Mutating a nanobody against an SDR-like Ig domain-containing protein

The target is an SDR-like Ig domain-containing protein from an unclassified Microbacterium: MVGVTSITGPTPGGQLTVGDVATLKGTWDATAANPQPGEAFTIGLPAQFDFPEAITFPLWGVDDNGDPISYGTCITDPATSVATCTLSDAVAGRIDISGTWEFDIEAVEATELKAVEFDLNGAKVPRCGPAPVSRSRGRRRW

The starting nanobody, numbered sequentially along its chain, is: QVQLVESGGGLVQVGGSLRLSCVVSGSISKYYNVGWYRQAPGKRREMVADITYSGTTYYAGSVKGRFTISRDNAKKTSYLQMNNVKPEDTGVYYCRLLSTGDYWGQGTQVTVSS

Backbone model:
Amino acid sequence: MVGVTSITGPTPGGQLTVGDVATLKGTWDATAANPQPGEAFTIGLPAQFDFPEAITFPLWGVDDNGDPISYGTCITDPATSVATCTLSDAVAGRIDISGTWEFDIEAVEATELKAVEFDLNGAKVPRCGPAPVSRSRGRRRW
Amino acid sequence: QVQLVESGGGLVQVGGSLRLSCVVSGSISKYYNVGWYRQAPGKRREMVADITYSGTTYYAGSVKGRFTISRDNAKKTSYLQMNNVKPEDTGVYYCRLLSTGDYWGQGTQVTVSS
């Protein structure tokens, strides 16, 4: 299971505008799965966002003592607006593993929608809140 | 071409301190994460600490409270401050950079003596 927990822009708690870079944070949870090395999950961005760059970073989780461990690697792809996280050999023989992920994303398109839709490993998940991207601060339309 | 150069390794007494540095050279995205890993003889390479481009830090349980990872983005440098060192901290310490690629330094030896 993959989830989004927050989008935080340059002004904490504030509305995003086109051109802003925000930190997208989320979770992954394989507790009900039997995760295998080489398996992957994806995070698809809605049209209002893209990745600033293609980067690689560790997929973080916790070990049996609750300490951080990398269970794999994630790669962001601006050409597809999809991040892919691939599990490493560190998951072999483990059950009940989970963790977090975070990426910078760029607001690239304004919207009047009350929610934008993330594609979390094939599940369409809306994120609600104040208009997530506008053209101008101080007016809801501009 | 991206290159990583570690420095600061050497001999240190139990309970002492040492600071490792990792300098990144070449053309690199500002979106890079730096990790420190270590390998003792006969053991697998293990994560020690990681710092993301946004400054979030992660520490292996064996070093939490004793080691501090930091970065200076203007100098493209990461530091690993090792305090209260123990014999089990002996090993080769590697800097790893994750960005548009996955890069490793050549390592620097740390030896903790009593």

Every structure and every effect on binding described here comes from computation, not from experiment.

Q: The starting design is the first reference. In its CDR2, Asp50 rests against the target's Trp60. Does D50L cost any predicted binding?

A: Yes, predicted binding is lost, and the mutant has no reliable placement on the target. Leucine might seem a natural partner for tryptophan, but the small carboxylate may suit this spot better than a bulkier, nonpolar group.

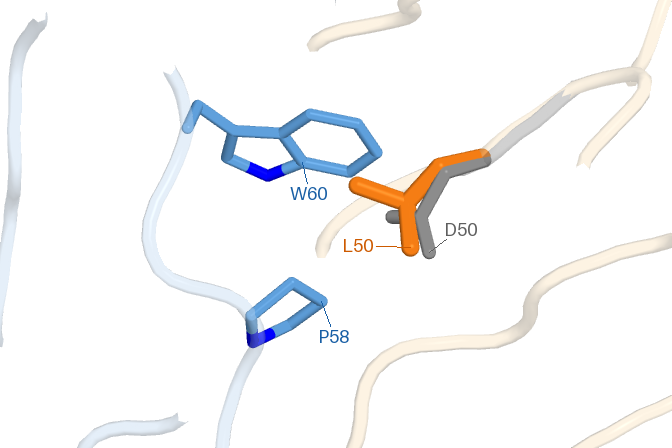
D50L, overlaid on the reference pose near target Pro58 and Trp60, with the old side chain gray, the new one orange and target residues blue. Throughout, dashed lines are the polar contacts of just the one model drawn; only those that persist from model to model count as bonds in the text.

Q: The binder's Tyr58, in CDR2, lies against the target's Trp60 and Pro68. Does the Y58V mutant outperform the reference in predicted binding?

A: No, it underperforms, and its position on the target is uncertain. Aromatic rings stack well on tryptophan and proline, and valine is probably too short to cover both.

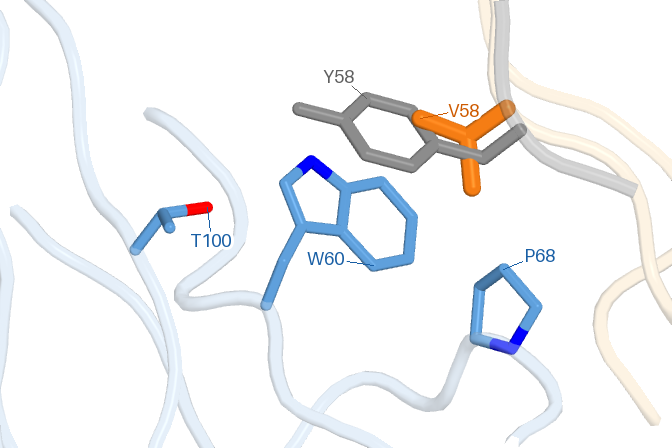
Y58V with target Trp60, Pro68 and Thr100.

Q: Ser29, in the binder's CDR1, forms a hydrogen bond with Glu53 in a target loop. Is S29L a predicted upgrade?

A: No, it is a large downgrade, with no dependable model of the complex. Leucine cannot make the hydrogen bond, and it likely brings unwelcome bulk next to a charged group.

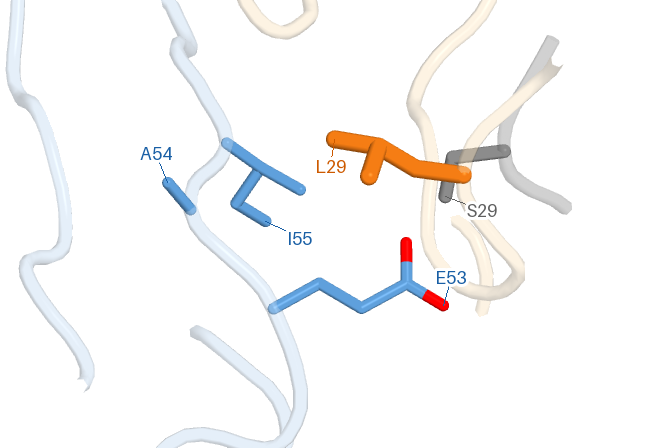
S29L with target Glu53, Ala54 and Ile55.

Q: Asn33, also in CDR1, only grazes the target's Phe57 and Pro58. What happens to predicted affinity when N33W is introduced?

A: It falls sharply, and the mutant finds no clear binding position. A light contact need not mean spare room, and the large indole may crowd this target strand.

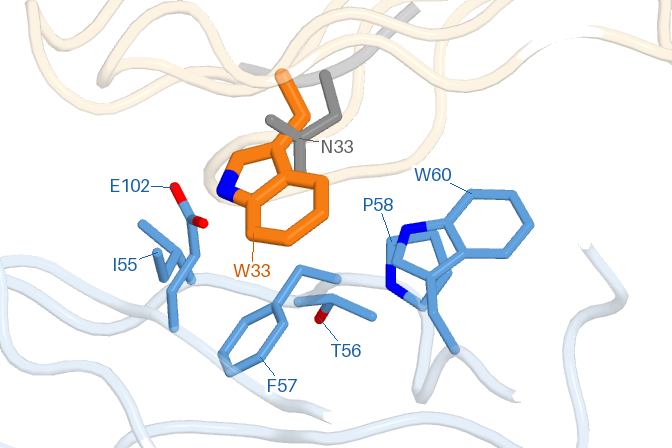
N33W with target residues including Phe57, Pro58 and Trp60.

Q: N33V puts a compact side chain in place of the same asparagine, at the edge of target Phe57 and Pro58. Which is predicted to bind more strongly, mutant or reference?

A: The reference does, and the mutant again lacks a trustworthy pose. Valine does less harm than tryptophan, but size alone cannot explain both results. Asparagine's polar amide or its shape may matter.

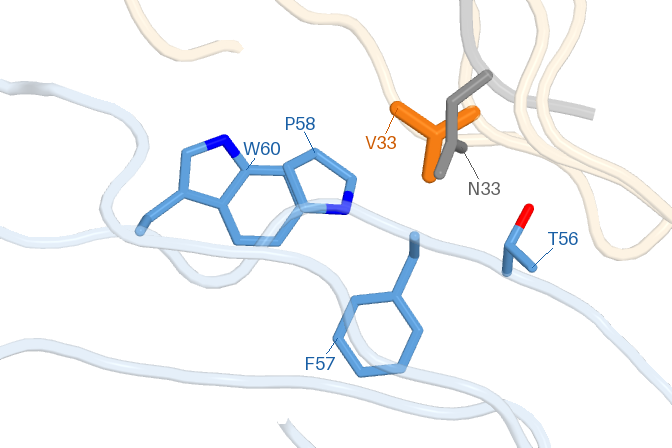
N33V with target Thr56, Phe57, Pro58 and Trp60.

Q: The binder's Thr100, in CDR3, brushes the target's Ala54 and Ile55. Does T100Q cost anything in predicted binding?

A: No, it gains predicted binding. Gln100 forms a hydrogen bond with target Glu53, probably because its longer side chain can carry a donor to the carboxylate. Elsewhere, binder Tyr53 settles against target Phe57, while the salt bridge from binder Lys64 to target Asp67 is lost. T100Q is carried forward into the reference.

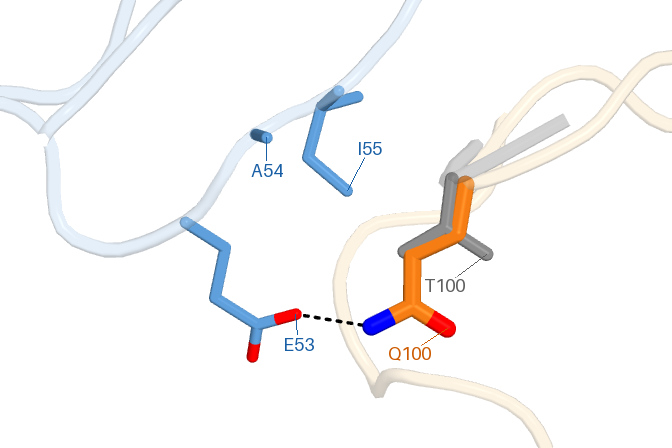
T100Q with target Glu53, Ala54 and Ile55.

Q: The binder's Thr56, in CDR2, makes only slight contact with the target's Glu102. Does T56Y outperform the reference in modelled binding?

A: No, it underperforms by a wide margin and cannot be placed reliably. Tyrosine retains a hydroxyl but holds it much farther out, on a ring that may not fit beside Glu102.

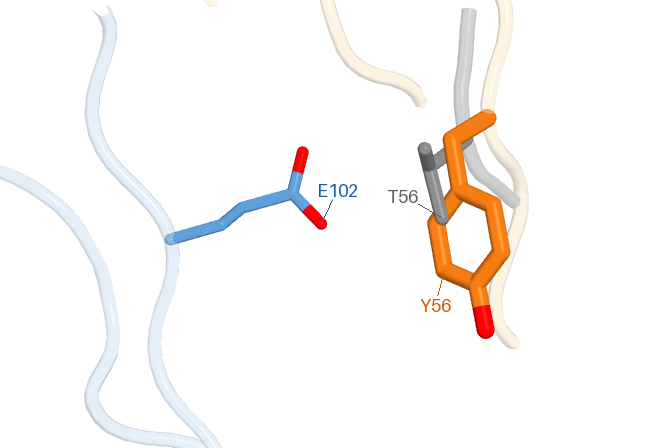
T56Y, overlaid on the reference pose near target Glu102.

Q: Tyr31, in the binder's CDR1, lies across the target's Pro52, Glu53, Ile55 and Asp104. Is Y31L an upgrade for predicted binding?

A: No, it is a downgrade. Leu31 keeps no consistent contact with the target, although binder Asn33 now sits against target Pro58. Hydrophobicity alone seems insufficient here, and spanning the patch probably takes a broad ring.

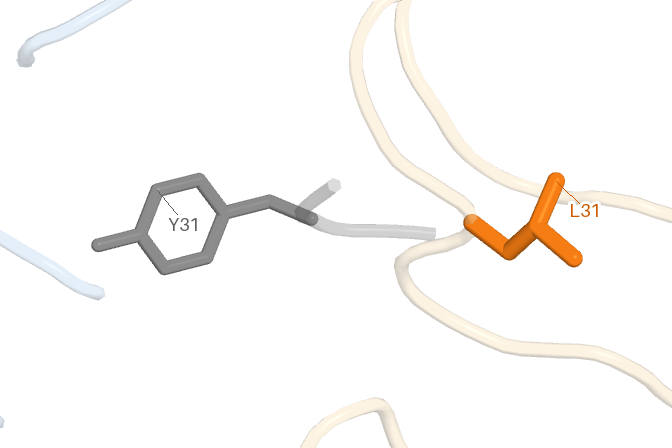
Y31L, with the reference binder overlaid on the mutant's pose and no target residue near enough to draw.

Q: The binder's Tyr53, in CDR2, rests on the target's Phe57 and Asp104 and forms a hydrogen bond with the Asp104 backbone. What happens to predicted affinity with Y53A?

A: It rises, even though Ala53 only skims Asp104. Binder Thr52 now lies against target Glu102 and forms a hydrogen bond with it, and binder Asn33 closes onto target Pro58. The tyrosine may have been propping the surfaces apart, so that removing it lets other residues approach. Y53A joins T100Q in the reference.

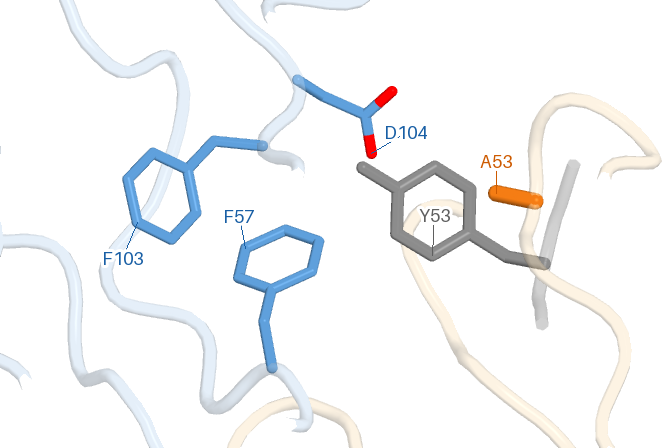
Y53A with target Phe57, Phe103 and Asp104.

Q: Ser99, in the binder's CDR3, makes a backbone-to-backbone hydrogen bond with Thr56 in a target strand. How does S99D rank against the reference in predicted binding?

A: The reference is far stronger, and the mutant has no settled pose. Aspartate could in principle keep a backbone bond, so the side chain is the likely problem. It may disturb the loop, or add negative charge near an already acidic surface.

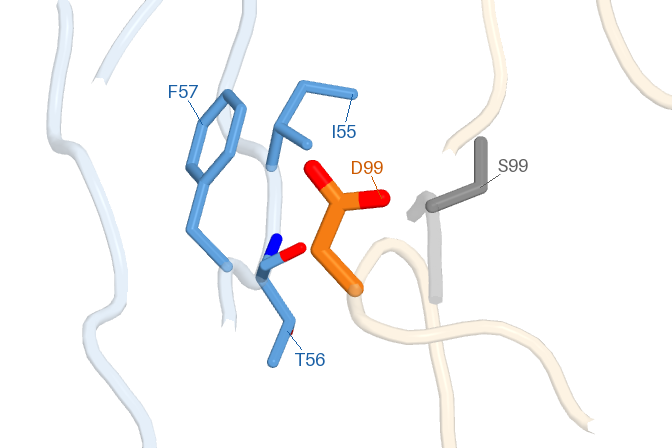
S99D, overlaid on the reference pose near target Ile55, Thr56 and Phe57.

Q: The binder's Ser29 still forms its hydrogen bond with target Glu53. Does S29T cost any predicted binding?

A: Yes, predicted binding is lost. Thr29 keeps the hydrogen bond and adds close contact with target Glu53 and Ile55, so the contacts do not explain the result. Together with S29L, it suggests that this position tolerates little bulk beyond serine.

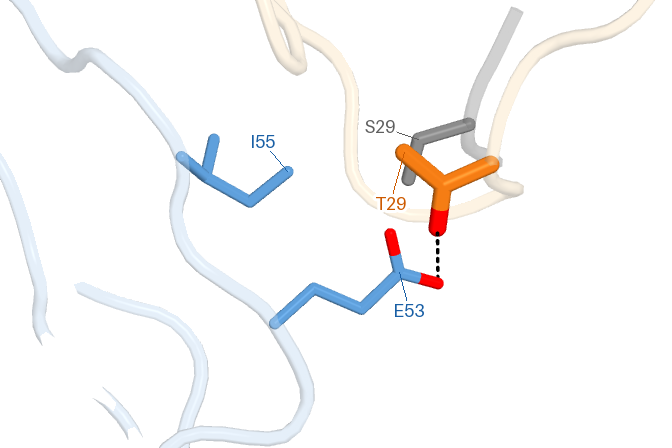
S29T with target Glu53 and Ile55.

Q: Leu98, in the binder's CDR3, sits against the target's Thr56 and Pro58. Does L98K outperform the reference in predicted binding?

A: No, it underperforms badly, and no convincing complex emerges. Lysine probably puts a charge where nonpolar contact is needed. The target has many acidic residues, but this spot offers no obvious partner for that charge.

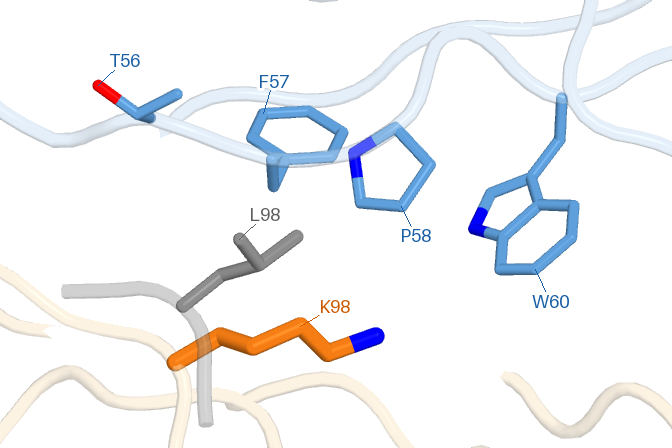
L98K with target Thr56, Phe57, Pro58 and Trp60.

Q: In the current reference, binder Tyr31 reaches target Val21 as well as Pro52, Glu53, Ile55 and Asp104. Is Y31N a predicted upgrade?

A: No, it is a large downgrade. Asn31 makes only glancing contact with Glu53, Ile55 and Asp104. Binder Leu98 gains contact with target Phe57, but binder Thr52 loses its hold on target Glu102, and binder Gln100 loses its hydrogen bond to target Glu53. Since leucine also falls short, the tyrosine ring likely both covers this patch and helps seat the other loops.

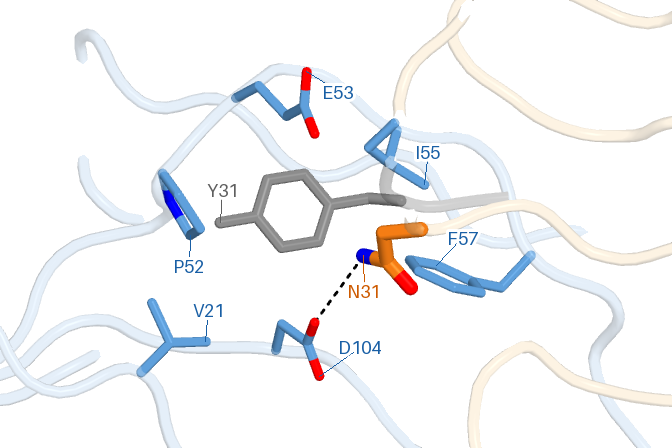
Y31N with target residues including Val21, Pro52, Glu53, Ile55 and Asp104.

Q: L98T shortens the binder side chain that meets target Thr56 and Pro58. What happens to predicted affinity?

A: It falls, though less than with lysine. Thr98 only brushes target Thr56, Phe57 and Pro58, and binder Asn33 loses its close contact with Pro58. Taken together, the two mutants suggest a need for both leucine's reach and its nonpolar character.

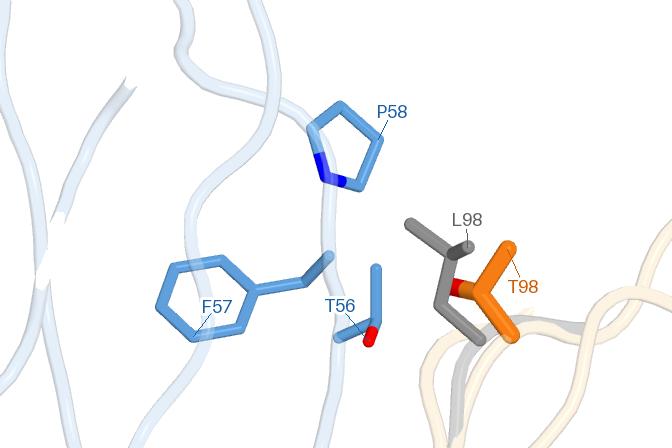
L98T with target Thr56, Phe57 and Pro58.

Q: The binder's Tyr58 now forms a hydrogen bond with target Glu102 while still lying against Trp60 and Pro68. Which is predicted to bind more strongly, Y58S or the reference?

A: The reference, by a long way, and the mutant's placement is unresolved. Serine has a hydroxyl but probably cannot reach Glu102, and like valine it has no ring to lay against Trp60 and Pro68.

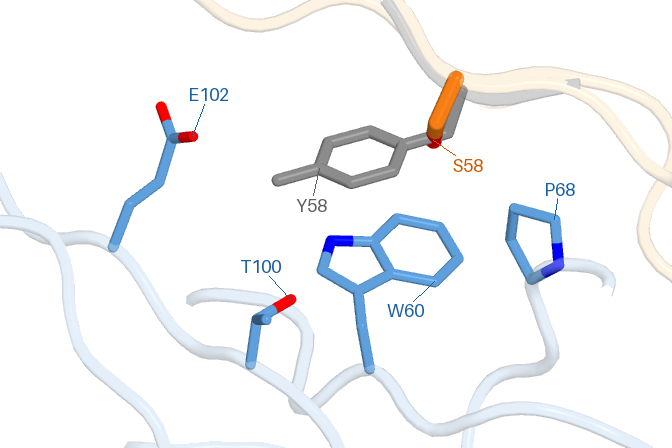
Y58S, overlaid on the reference pose near target Trp60, Pro68, Thr100 and Glu102.

Q: The binder's Thr52, in CDR2, presses against target Glu102 and forms a hydrogen bond with it. Does T52S cost anything in predicted binding?

A: No, it brings a large predicted gain. Ser52 keeps the hydrogen bond without pressing on Glu102. Losing the methyl group may relieve crowding and let the hydroxyls of CDR2 gather around the carboxylate, although the contacts alone do not account for the size of the gain. T52S is carried forward.

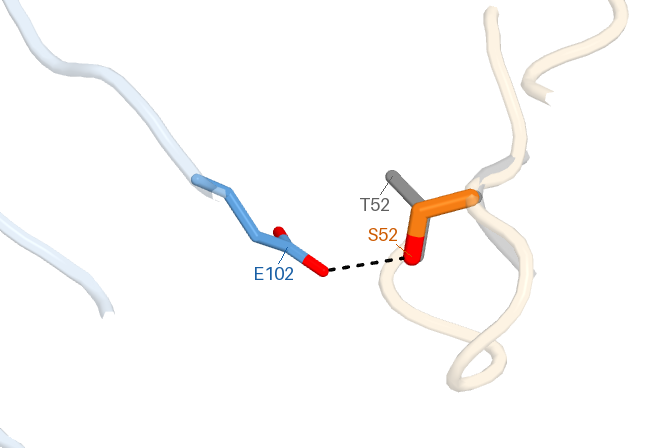
T52S with target Glu102.

The best design overall combines T100Q, Y53A and T52S. It is predicted to bind far better than the starting nanobody, and its interface is modelled with confidence.

Its sequence is: QVQLVESGGGLVQVGGSLRLSCVVSGSISKYYNVGWYRQAPGKRREMVADISASGTTYYAGSVKGRFTISRDNAKKTSYLQMNNVKPEDTGVYYCRLLSQGDYWGQGTQVTVSS

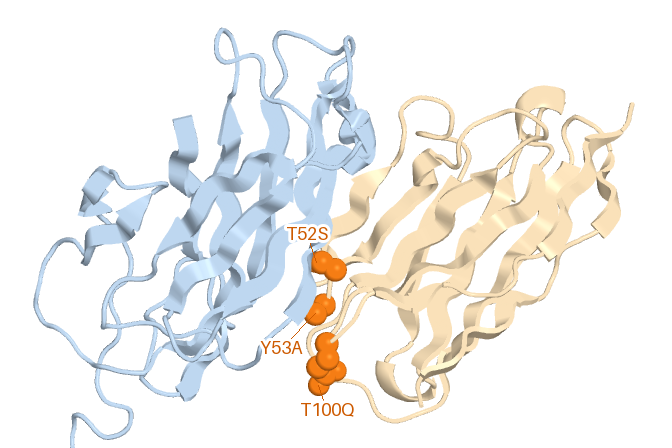
The whole final complex, with the target pale blue, the binder pale orange and the side chains that differ from the start as orange spheres.

On this target, the predictions favor aromatic and nonpolar side chains over the exposed hydrophobic patches. Binder Tyr31 covers target Val21, Pro52, Glu53, Ile55 and Asp104. Binder Tyr58 lies on target Trp60 and Pro68, supported by Met47 on both and Asp50 on Trp60. Binder Leu98 meets target Thr56 and Pro58, with Asn33 also on Pro58, while binder Ser99 pairs with the target's Thr56 backbone.

At the target's acidic residues, the predictions favor hydrogen-bond donors with little extra bulk. Target Glu102 receives bonds from binder Ser52, Ser54, Thr56 and Tyr58, and binder Thr56 also reaches target Lys25. Target Glu53 takes bonds from binder Ser29 and the longer Gln100. The salt bridge from binder Lys64 to target Asp67 is present again in the final model, though predicted binding improved at one step despite its loss.

The predictions argue against added bulk at binder positions 29, 33 and 56, nonpolar replacements for Asn33 or Asp50, the charges tried at 98 and 99, and smaller residues in place of Tyr31, Tyr58 or Leu98. At positions 52 and 53 they favor small side chains, serine and alanine, even though each touches the target less than the residue it replaces.